The target is a DUF493 domain-containing protein from Campylobacterales, possibly just one domain of it.

Target sequence: MVDLNKEKLKLDYPCSWVYKIVILQDDNAKKIVKDVLGGRTHTLKASKTSKKGKFASFNIDLIVHNDEDRTYLYEILGKHSQIKMVL

Starting nanobody, numbered sequentially along the chain: QVKLQESGGGLVQPGGSLRLSCASSVPVTRFKVNGWYRQAPGKQRELVAGINDNGFKLYADSVKGRFTISRDDAKNTVFLQMNSLTTEDTAVYYCNAILLTSRYLPRYWGQGTQVTVSS

In silico complex, binder last:
């Protein structure tokens, strides 16, 4: 049995972090992410999602600087009206 | 410290049903997202179903229409109702939660429960 909750008490910042967002398949992921992140450097890539469903998922990879930054990014992504879920 | 415990797995015949439960040591209303994932031997772990704190539900295409995720705040439990099971549903099922705090965004996993669909 692998202990999936084994994680470091602290992350070593700055570090790379990936957010996975779920949007409607026909919505523009680049525009949505720019609305949230502005000029913040990131990569955005479609991830393995249902191409036959109504939704698509995208990975947003960026450098986070501390716990507050990482948590805030999750919050603002989750508050955007076109982002249905942040995984 | 959040702890998640799955139950309800087991051996079931094709076409059968199972209800998985994920009991939480903290109120489930504190979670931003709850999810069920599964991992079959030799495969990557995949999301099966998710529910956010606004009640939006997401399902993998392979289970849509057969599985239902729900949260029961009074019972402090997240459920996965699995109907019309097939051998392709055989896997270890894990519940997952994302807790939002002002300091960090911890993710929590249960230990997993085996579901085996076999004649």
């Amino acid at each position: 049995m692998v202990d999936l909750n084994k994680e470091k008490l602290k992350l070593d910042y700055p570090c790379s972090w990936v957010y996975k967002i779920v949007i409607l398949q026909d919505d523009n992921a680049k525009k949505i992410v720019k609305d949230v992140l502005g000029g913040r450097t990131h990569t955005l890539k479609a991830s393995k999602t249902s191409k036959k469903g109504k939704f698509a998922s995208f990975n947003i990879d960026l450098i986070v600087h501390n716990d507050e930054d990482r948590t805030y990014l999750y919050e603002i992504l989750g508050k955007h009206s076109q982002i249905k879920m942040v995984l | 410290q959040v702890k998640l415990q799955e139950s309800g797995g087991g051996l079931v015949q094709p076409g059968g049903s199972l209800r998985l439960s994920c009991a939480s040591s903290v109120p489930v209303t504190r979670f931003k997202v709850n999810g069920w994932y599964r991992q079959a031997p030799g495969k990557q772990r995949e999301l099966v179903a998710g529910i956010n704190d606004n009640g939006f539900k997401l399902y993998a295409d392979s289970v849509k229409g057969r599985f239902t995720i729900s949260r029961d705040d009074a019972k402090n439990t997240v459920f996965l109702q699995m109907n019309s099971l097939t051998t392709e549903d055989t896997a270890v099922y894990y519940c997952n939660a994302i807790l939002l705090t002002s300091r960090y965004l911890p993710r929590y996993w249960g230990q997993g429960t085996q579901v085996t669909v076999s004649s």

All structures and binding effects below were computed, not measured.

The first variant put glutamine in place of the nanobody's Gly50, a CDR2 residue that grazed the target's Met85. According to the structural model, this greatly decreased binding compared with the starting design. No reliable complex emerged, perhaps because there was little room for a side chain there.

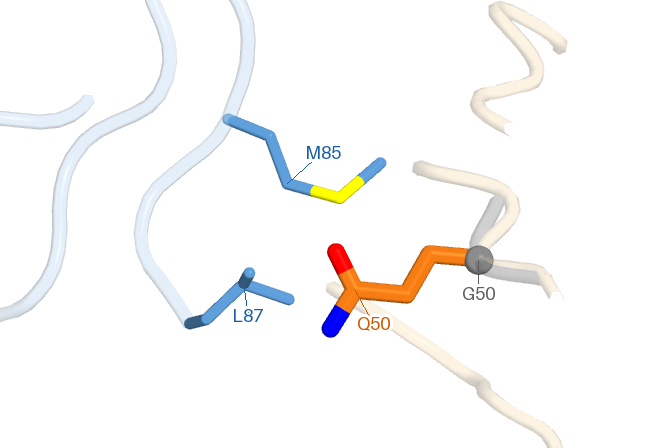
Glutamine replacing Gly50, overlaid on the earlier pose near Met85 and Leu87, with the old side chain gray, the new one orange and target residues blue. Here and below, any dashes link polar atoms that lie close in one sampled model; the discussion ignores those that don't recur across predictions.

Next came tyrosine in place of Asn52 (CDR2) and isoleucine in place of Leu105 (CDR3). Asn52 had hydrogen-bonded to the target's Lys84 backbone and touched Met85, while Leu105 lay against its Tyr74. Under this variant, the predicted interaction was strongly disfavoured. The placement was uncertain, and either the bulky ring or the altered branching could have been responsible.

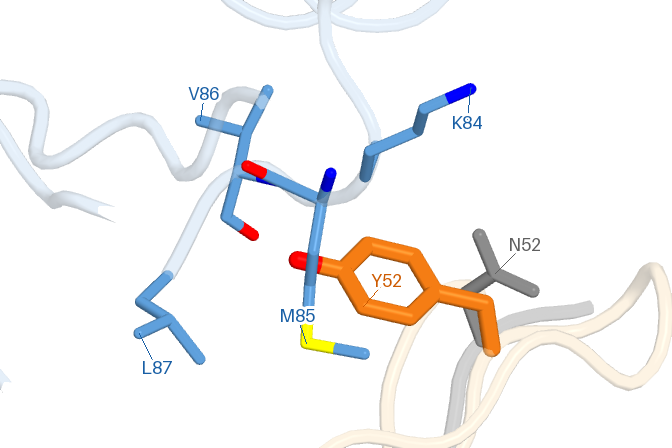
Tyrosine replacing Asn52, overlaid on the earlier pose near target Lys84, Met85, Val86 and Leu87.

Isoleucine in place of Lys32 (CDR1) was paired with valine in place of Arg107 (CDR3). The lysine had rested on the target's Tyr74, and the arginine had hydrogen-bonded to its Leu87 backbone. The pair was predicted to be sharply affinity-reducing. No dependable pose was found; these short, branched residues may have lacked the reach of the originals.

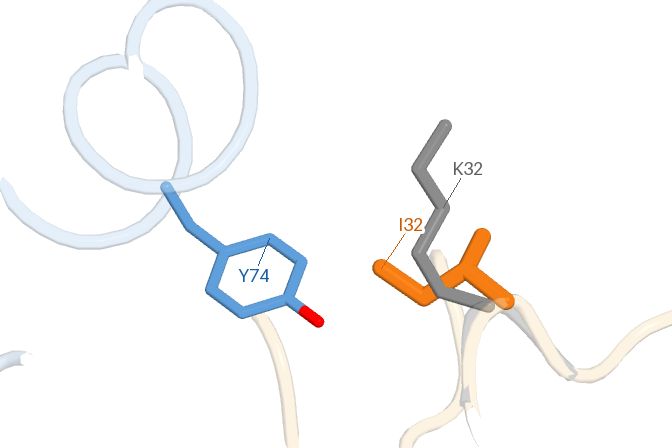
Isoleucine replacing Lys32, overlaid on the earlier pose beside target Tyr74.

Another variant had aspartate in place of Val33 (CDR1), which contacted the target's Met85, and glutamine in place of Thr101 (CDR3), which brushed its Thr71. Against the best design so far, still the original, it was modelled to bind much more weakly. The pose was unresolved. Burying a charge against methionine could be costly, though the glutamine may also have contributed.

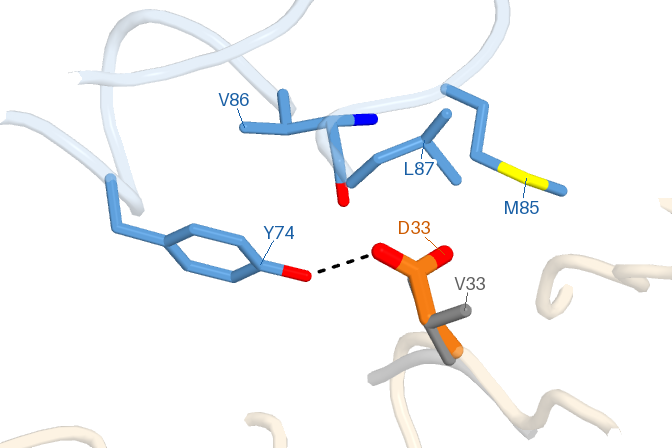
Aspartate replacing Val33, with target Tyr74, Met85, Val86 and Leu87.

In CDR3, aspartate went in place of Ile98 and proline in place of Leu100. Ile98 had touched the target's Tyr74 and Leu87, and Leu100 its helical Thr71 and Glu75. This variant was expected to bind less strongly. It could not be placed reliably, and both a charge in a greasy spot and a constrained backbone were plausible causes.

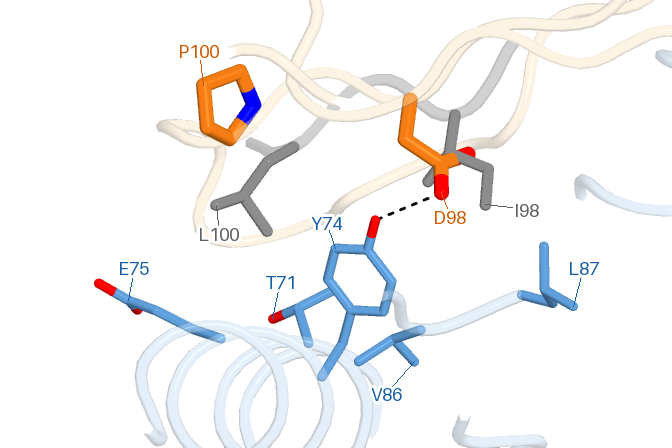
Aspartate and proline replacing Ile98 and Leu100, with target Thr71, Tyr74, Glu75, Val86 and Leu87.

Isoleucine in place of Asn52 was then combined with methionine in place of Arg107, changing the residues bonded to the target's backbone at Lys84 and Leu87. For predicted binding, this was highly detrimental. No trustworthy complex formed. Neither new side chain can donate a hydrogen bond, which may have mattered at either site.

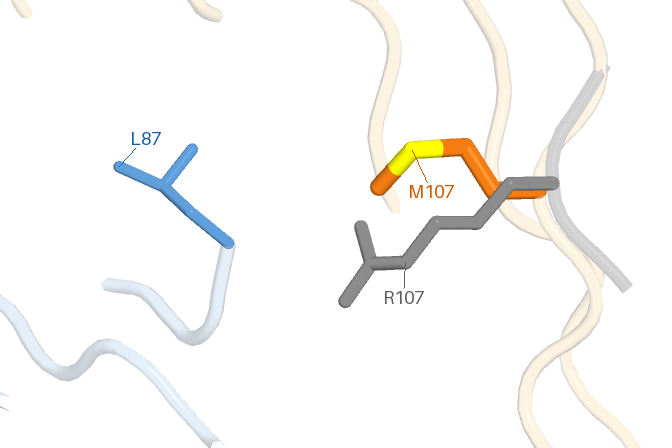
Methionine replacing Arg107, overlaid on the earlier pose beside target Leu87.

Tyrosine in place of Asn52, by the target's Lys84 and Met85, returned with aspartate in place of Arg103, a CDR3 residue skimming the target's Asp67, Glu68 and Thr71. According to the model, binding fell steeply. The pose was again uncertain. Aspartate might have been repelled by that acidic patch, but its effect could not be separated from the tyrosine's.

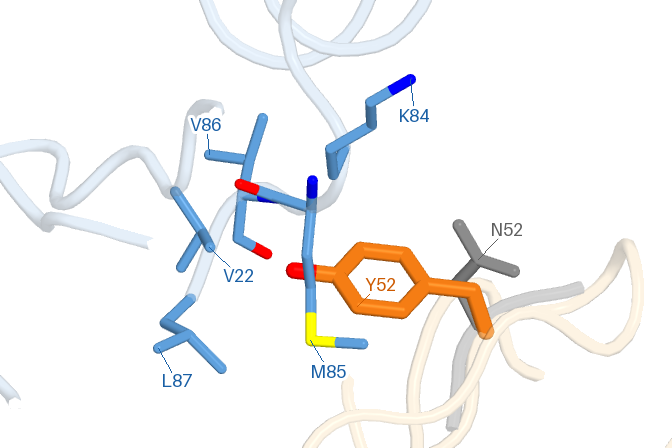
Tyrosine replacing Asn52, overlaid on the earlier pose near target Val22 and Lys84 through Leu87.

Glycine in place of Lys32, the neighbour of the target's Tyr74, was tried alone. Under this variant, the computed interaction was disfavoured. With no reliable pose, I can only infer that the long side chain helped cover the ring or that glycine loosened CDR1.

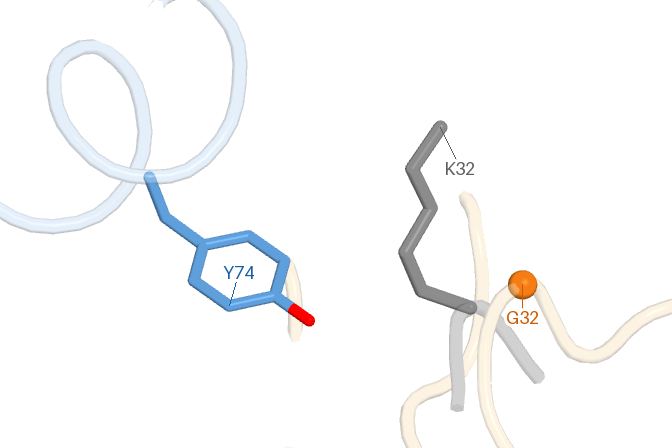
Glycine replacing Lys32, with target Tyr74.

The next variant had isoleucine in place of Leu100, which touched the target's Thr71 and Glu75, and serine in place of Tyr104, which lay against its Asp67. The pair was predicted to be affinity-enhancing and became the best design so far. Ile100 kept leucine's contacts and added Tyr74, while the Ser104 backbone hydrogen-bonded to the target's Arg70. Binder residues Lys32 and Leu105 left Tyr74, with Leu105 reaching the target's Lys8 and Leu11. CDR3 seemed to have resettled along the helix, through either substitution or both.

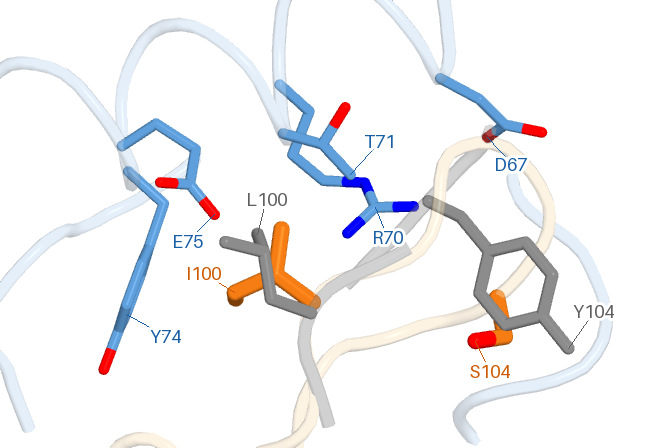
Isoleucine and serine replacing Leu100 and Tyr104, with target Asp67, Arg70, Thr71, Tyr74 and Glu75.

On that background, methionine went in place of Leu105, now nestled against the target's Lys8, Leu11 and Trp17. Versus the best design so far, the variant was predicted to bind far more weakly. No firm pose emerged. Since methionine is also hydrophobic, leucine's particular shape probably mattered.

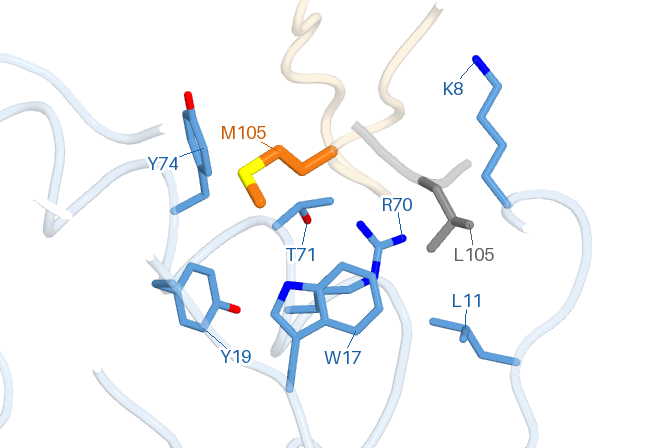
Methionine replacing Leu105, overlaid on the earlier pose among target residues including Lys8, Leu11 and Trp17.

Glutamine in place of Asn52, still bonded to the target's Lys84 backbone, came with tyrosine in place of Leu105, by its Lys8, Leu11 and Trp17. The model suggested that this variant bound much less strongly. It had no dependable placement. Losing leucine's shape might have been enough, leaving glutamine's effect unknown.

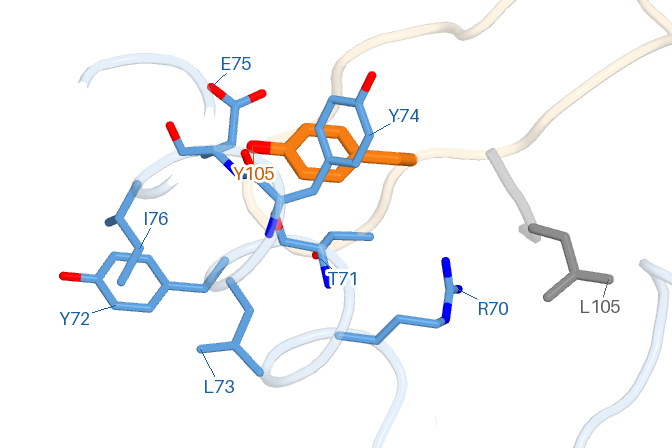
Tyrosine replacing Leu105, overlaid on the earlier pose near target Arg70 through Ile76.

Arginine then went in place of Pro106, a CDR3 residue resting on the target's Trp17. For predicted binding, this was highly beneficial, and it was carried forward. Arg106 lay against the target's Leu9, and the binder's Lys32 regained Tyr74. Leu105 left the target's Lys8 and Leu11 and formed backbone hydrogen bonds with Arg70 and Thr71, while Ser104 lost its backbone bond to Arg70. Removing proline may have freed the loop to fit the helix, so the gain need not have come from charge.

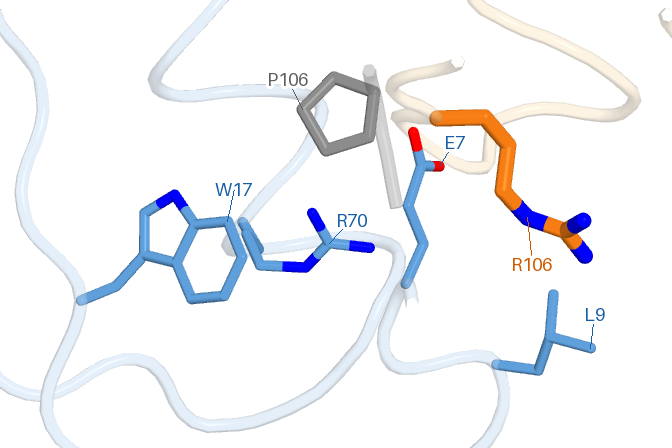
Arginine replacing Pro106, with target Glu7, Leu9, Trp17 and Arg70.

Tyrosine in place of Gly50, at the edge of the target's Met85, was paired with aspartate in place of Leu105, which now touched its Thr71 and Tyr74 besides making those backbone bonds. According to the model, binding decreased greatly. The complex was poorly defined, consistent with crowding at position 50, loss of leucine's fit, or both.

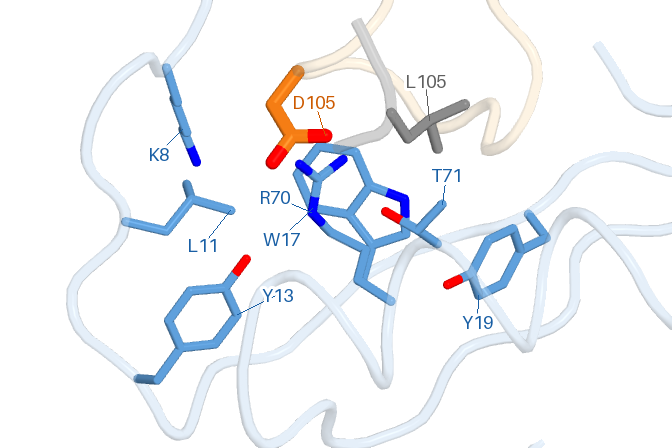
Aspartate replacing Leu105, overlaid on the earlier pose near target residues including Trp17, Arg70 and Thr71.

Serine in place of Thr29, a CDR1 residue without lasting target contact, accompanied leucine in place of Ile100, which touched the target's Thr71, Tyr74 and Glu75. Under this variant, the predicted interaction was essentially unaffected, and neither substitution was kept. Ser29 stayed clear, and Leu100 retained Tyr74 and Glu75. The framework's Asp61 traded a hydrogen bond to the target's Ser50 for contact with its Lys52. Position 100 apparently accepted either isomer.

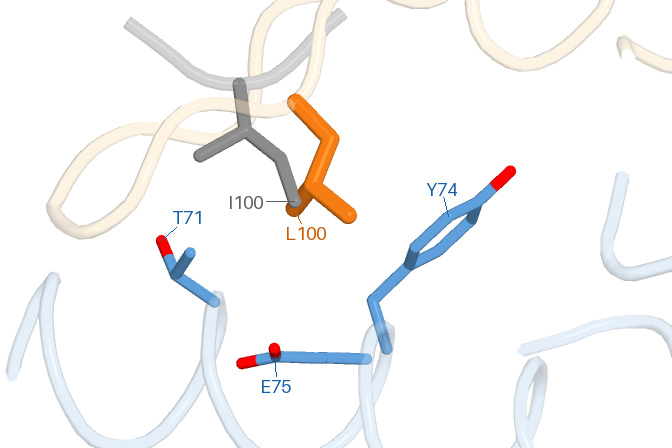
Leucine replacing Ile100, with target Thr71, Tyr74 and Glu75.

Glycine went in place of Leu58, a CDR2 residue lying on the target's Val22 and Phe55. This was computed to be strongly affinity-reducing. Gly58 only grazed the target's Met85, and the binder's Arg106 lost Leu9. Uncovering the hydrophobic strand surface was the likely cost.

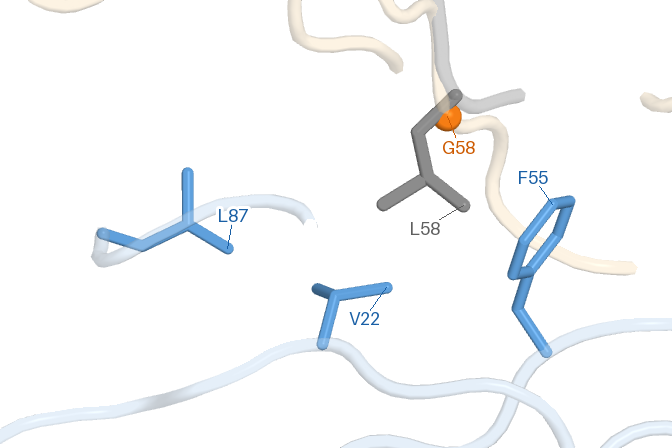
Glycine replacing Leu58, with target Val22, Phe55 and Leu87.

Methionine in place of Leu58, over the target's Val22 and Phe55, came with leucine in place of Ile98, against its Tyr74 and Leu87. Relative to the best design so far, predicted binding was much weaker. Met58 kept only Val22, Leu98 kept only Tyr74, and the binder's Asp61 lost its bond to the target's Ser50. Hydrophobicity without the matching shape seemed insufficient at one or both sites.

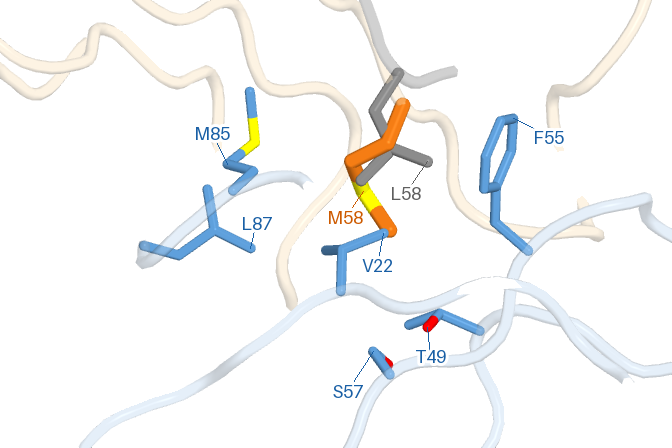
Methionine replacing Leu58, with target residues including Val22, Phe55 and Met85.

Lysine in place of Asn52, which bonded to the target's Lys84 backbone and touched Met85, was combined with arginine in place of Tyr108, a CDR3 residue brushing its Asn5. This variant was expected to bind more strongly and was kept. The binder's Lys52 still touched Met85 but hydrogen-bonded to the target's Gly78 backbone instead, so the Lys84 bond was evidently dispensable. Arg108 contacted Asn5 and formed a salt bridge with the target's Glu7. Leu58 also gained Met85, and Ser104 bonded to Asp67. Either new positive side chain could have supplied the gain.

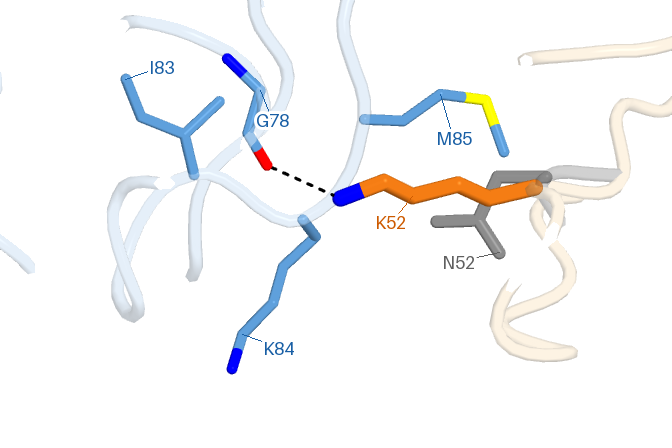
Lysine replacing Asn52, with target Gly78, Ile83, Lys84 and Met85.

That was the best design overall, carrying Lys52, Ile100, Ser104, Arg106 and Arg108. It had a confidently modelled interface and was predicted to bind far better than the start.

Final nanobody: QVKLQESGGGLVQPGGSLRLSCASSVPVTRFKVNGWYRQAPGKQRELVAGIKDNGFKLYADSVKGRFTISRDDAKNTVFLQMNSLTTEDTAVYYCNAILITSRSLRRRWGQGTQVTVSS

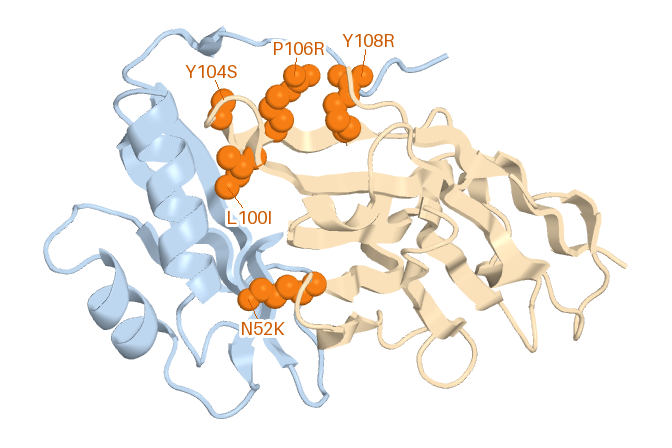
The final complex, with the target pale blue, the binder pale orange and side chains that differ from the start as orange spheres.

The predictions favour a binder that covers the target's hydrophobic strand residues Val22, Phe55, Met85 and Leu87, here using Val33, Leu47, Phe56, Leu58 and Ile98. Along the target's Asp67 to Glu75 helix, they favour Lys32 against Tyr74, isoleucine or leucine at 100, serine at 104, and leucine at 105, whose backbone bonds to Arg70 and Thr71. Long, basic side chains suited the remaining sites: the binder's Lys52 and Arg107 reached the target's backbone at Gly78 and Leu87, Arg106 covered Leu9, and Arg108 paired with Glu7. Framework residues Arg45, Tyr94 and Trp109 held the target's Leu4.

Substitutions tried alone argue against enlarging Gly50, stripping Lys32 or Leu58 to glycine, swapping Leu105 even for methionine, and keeping proline at 106. Paired substitutions suggest, less firmly, avoiding aspartate at hydrophobic contacts or beside the acidic helix patch, and leaving Ile98 and Arg107 intact.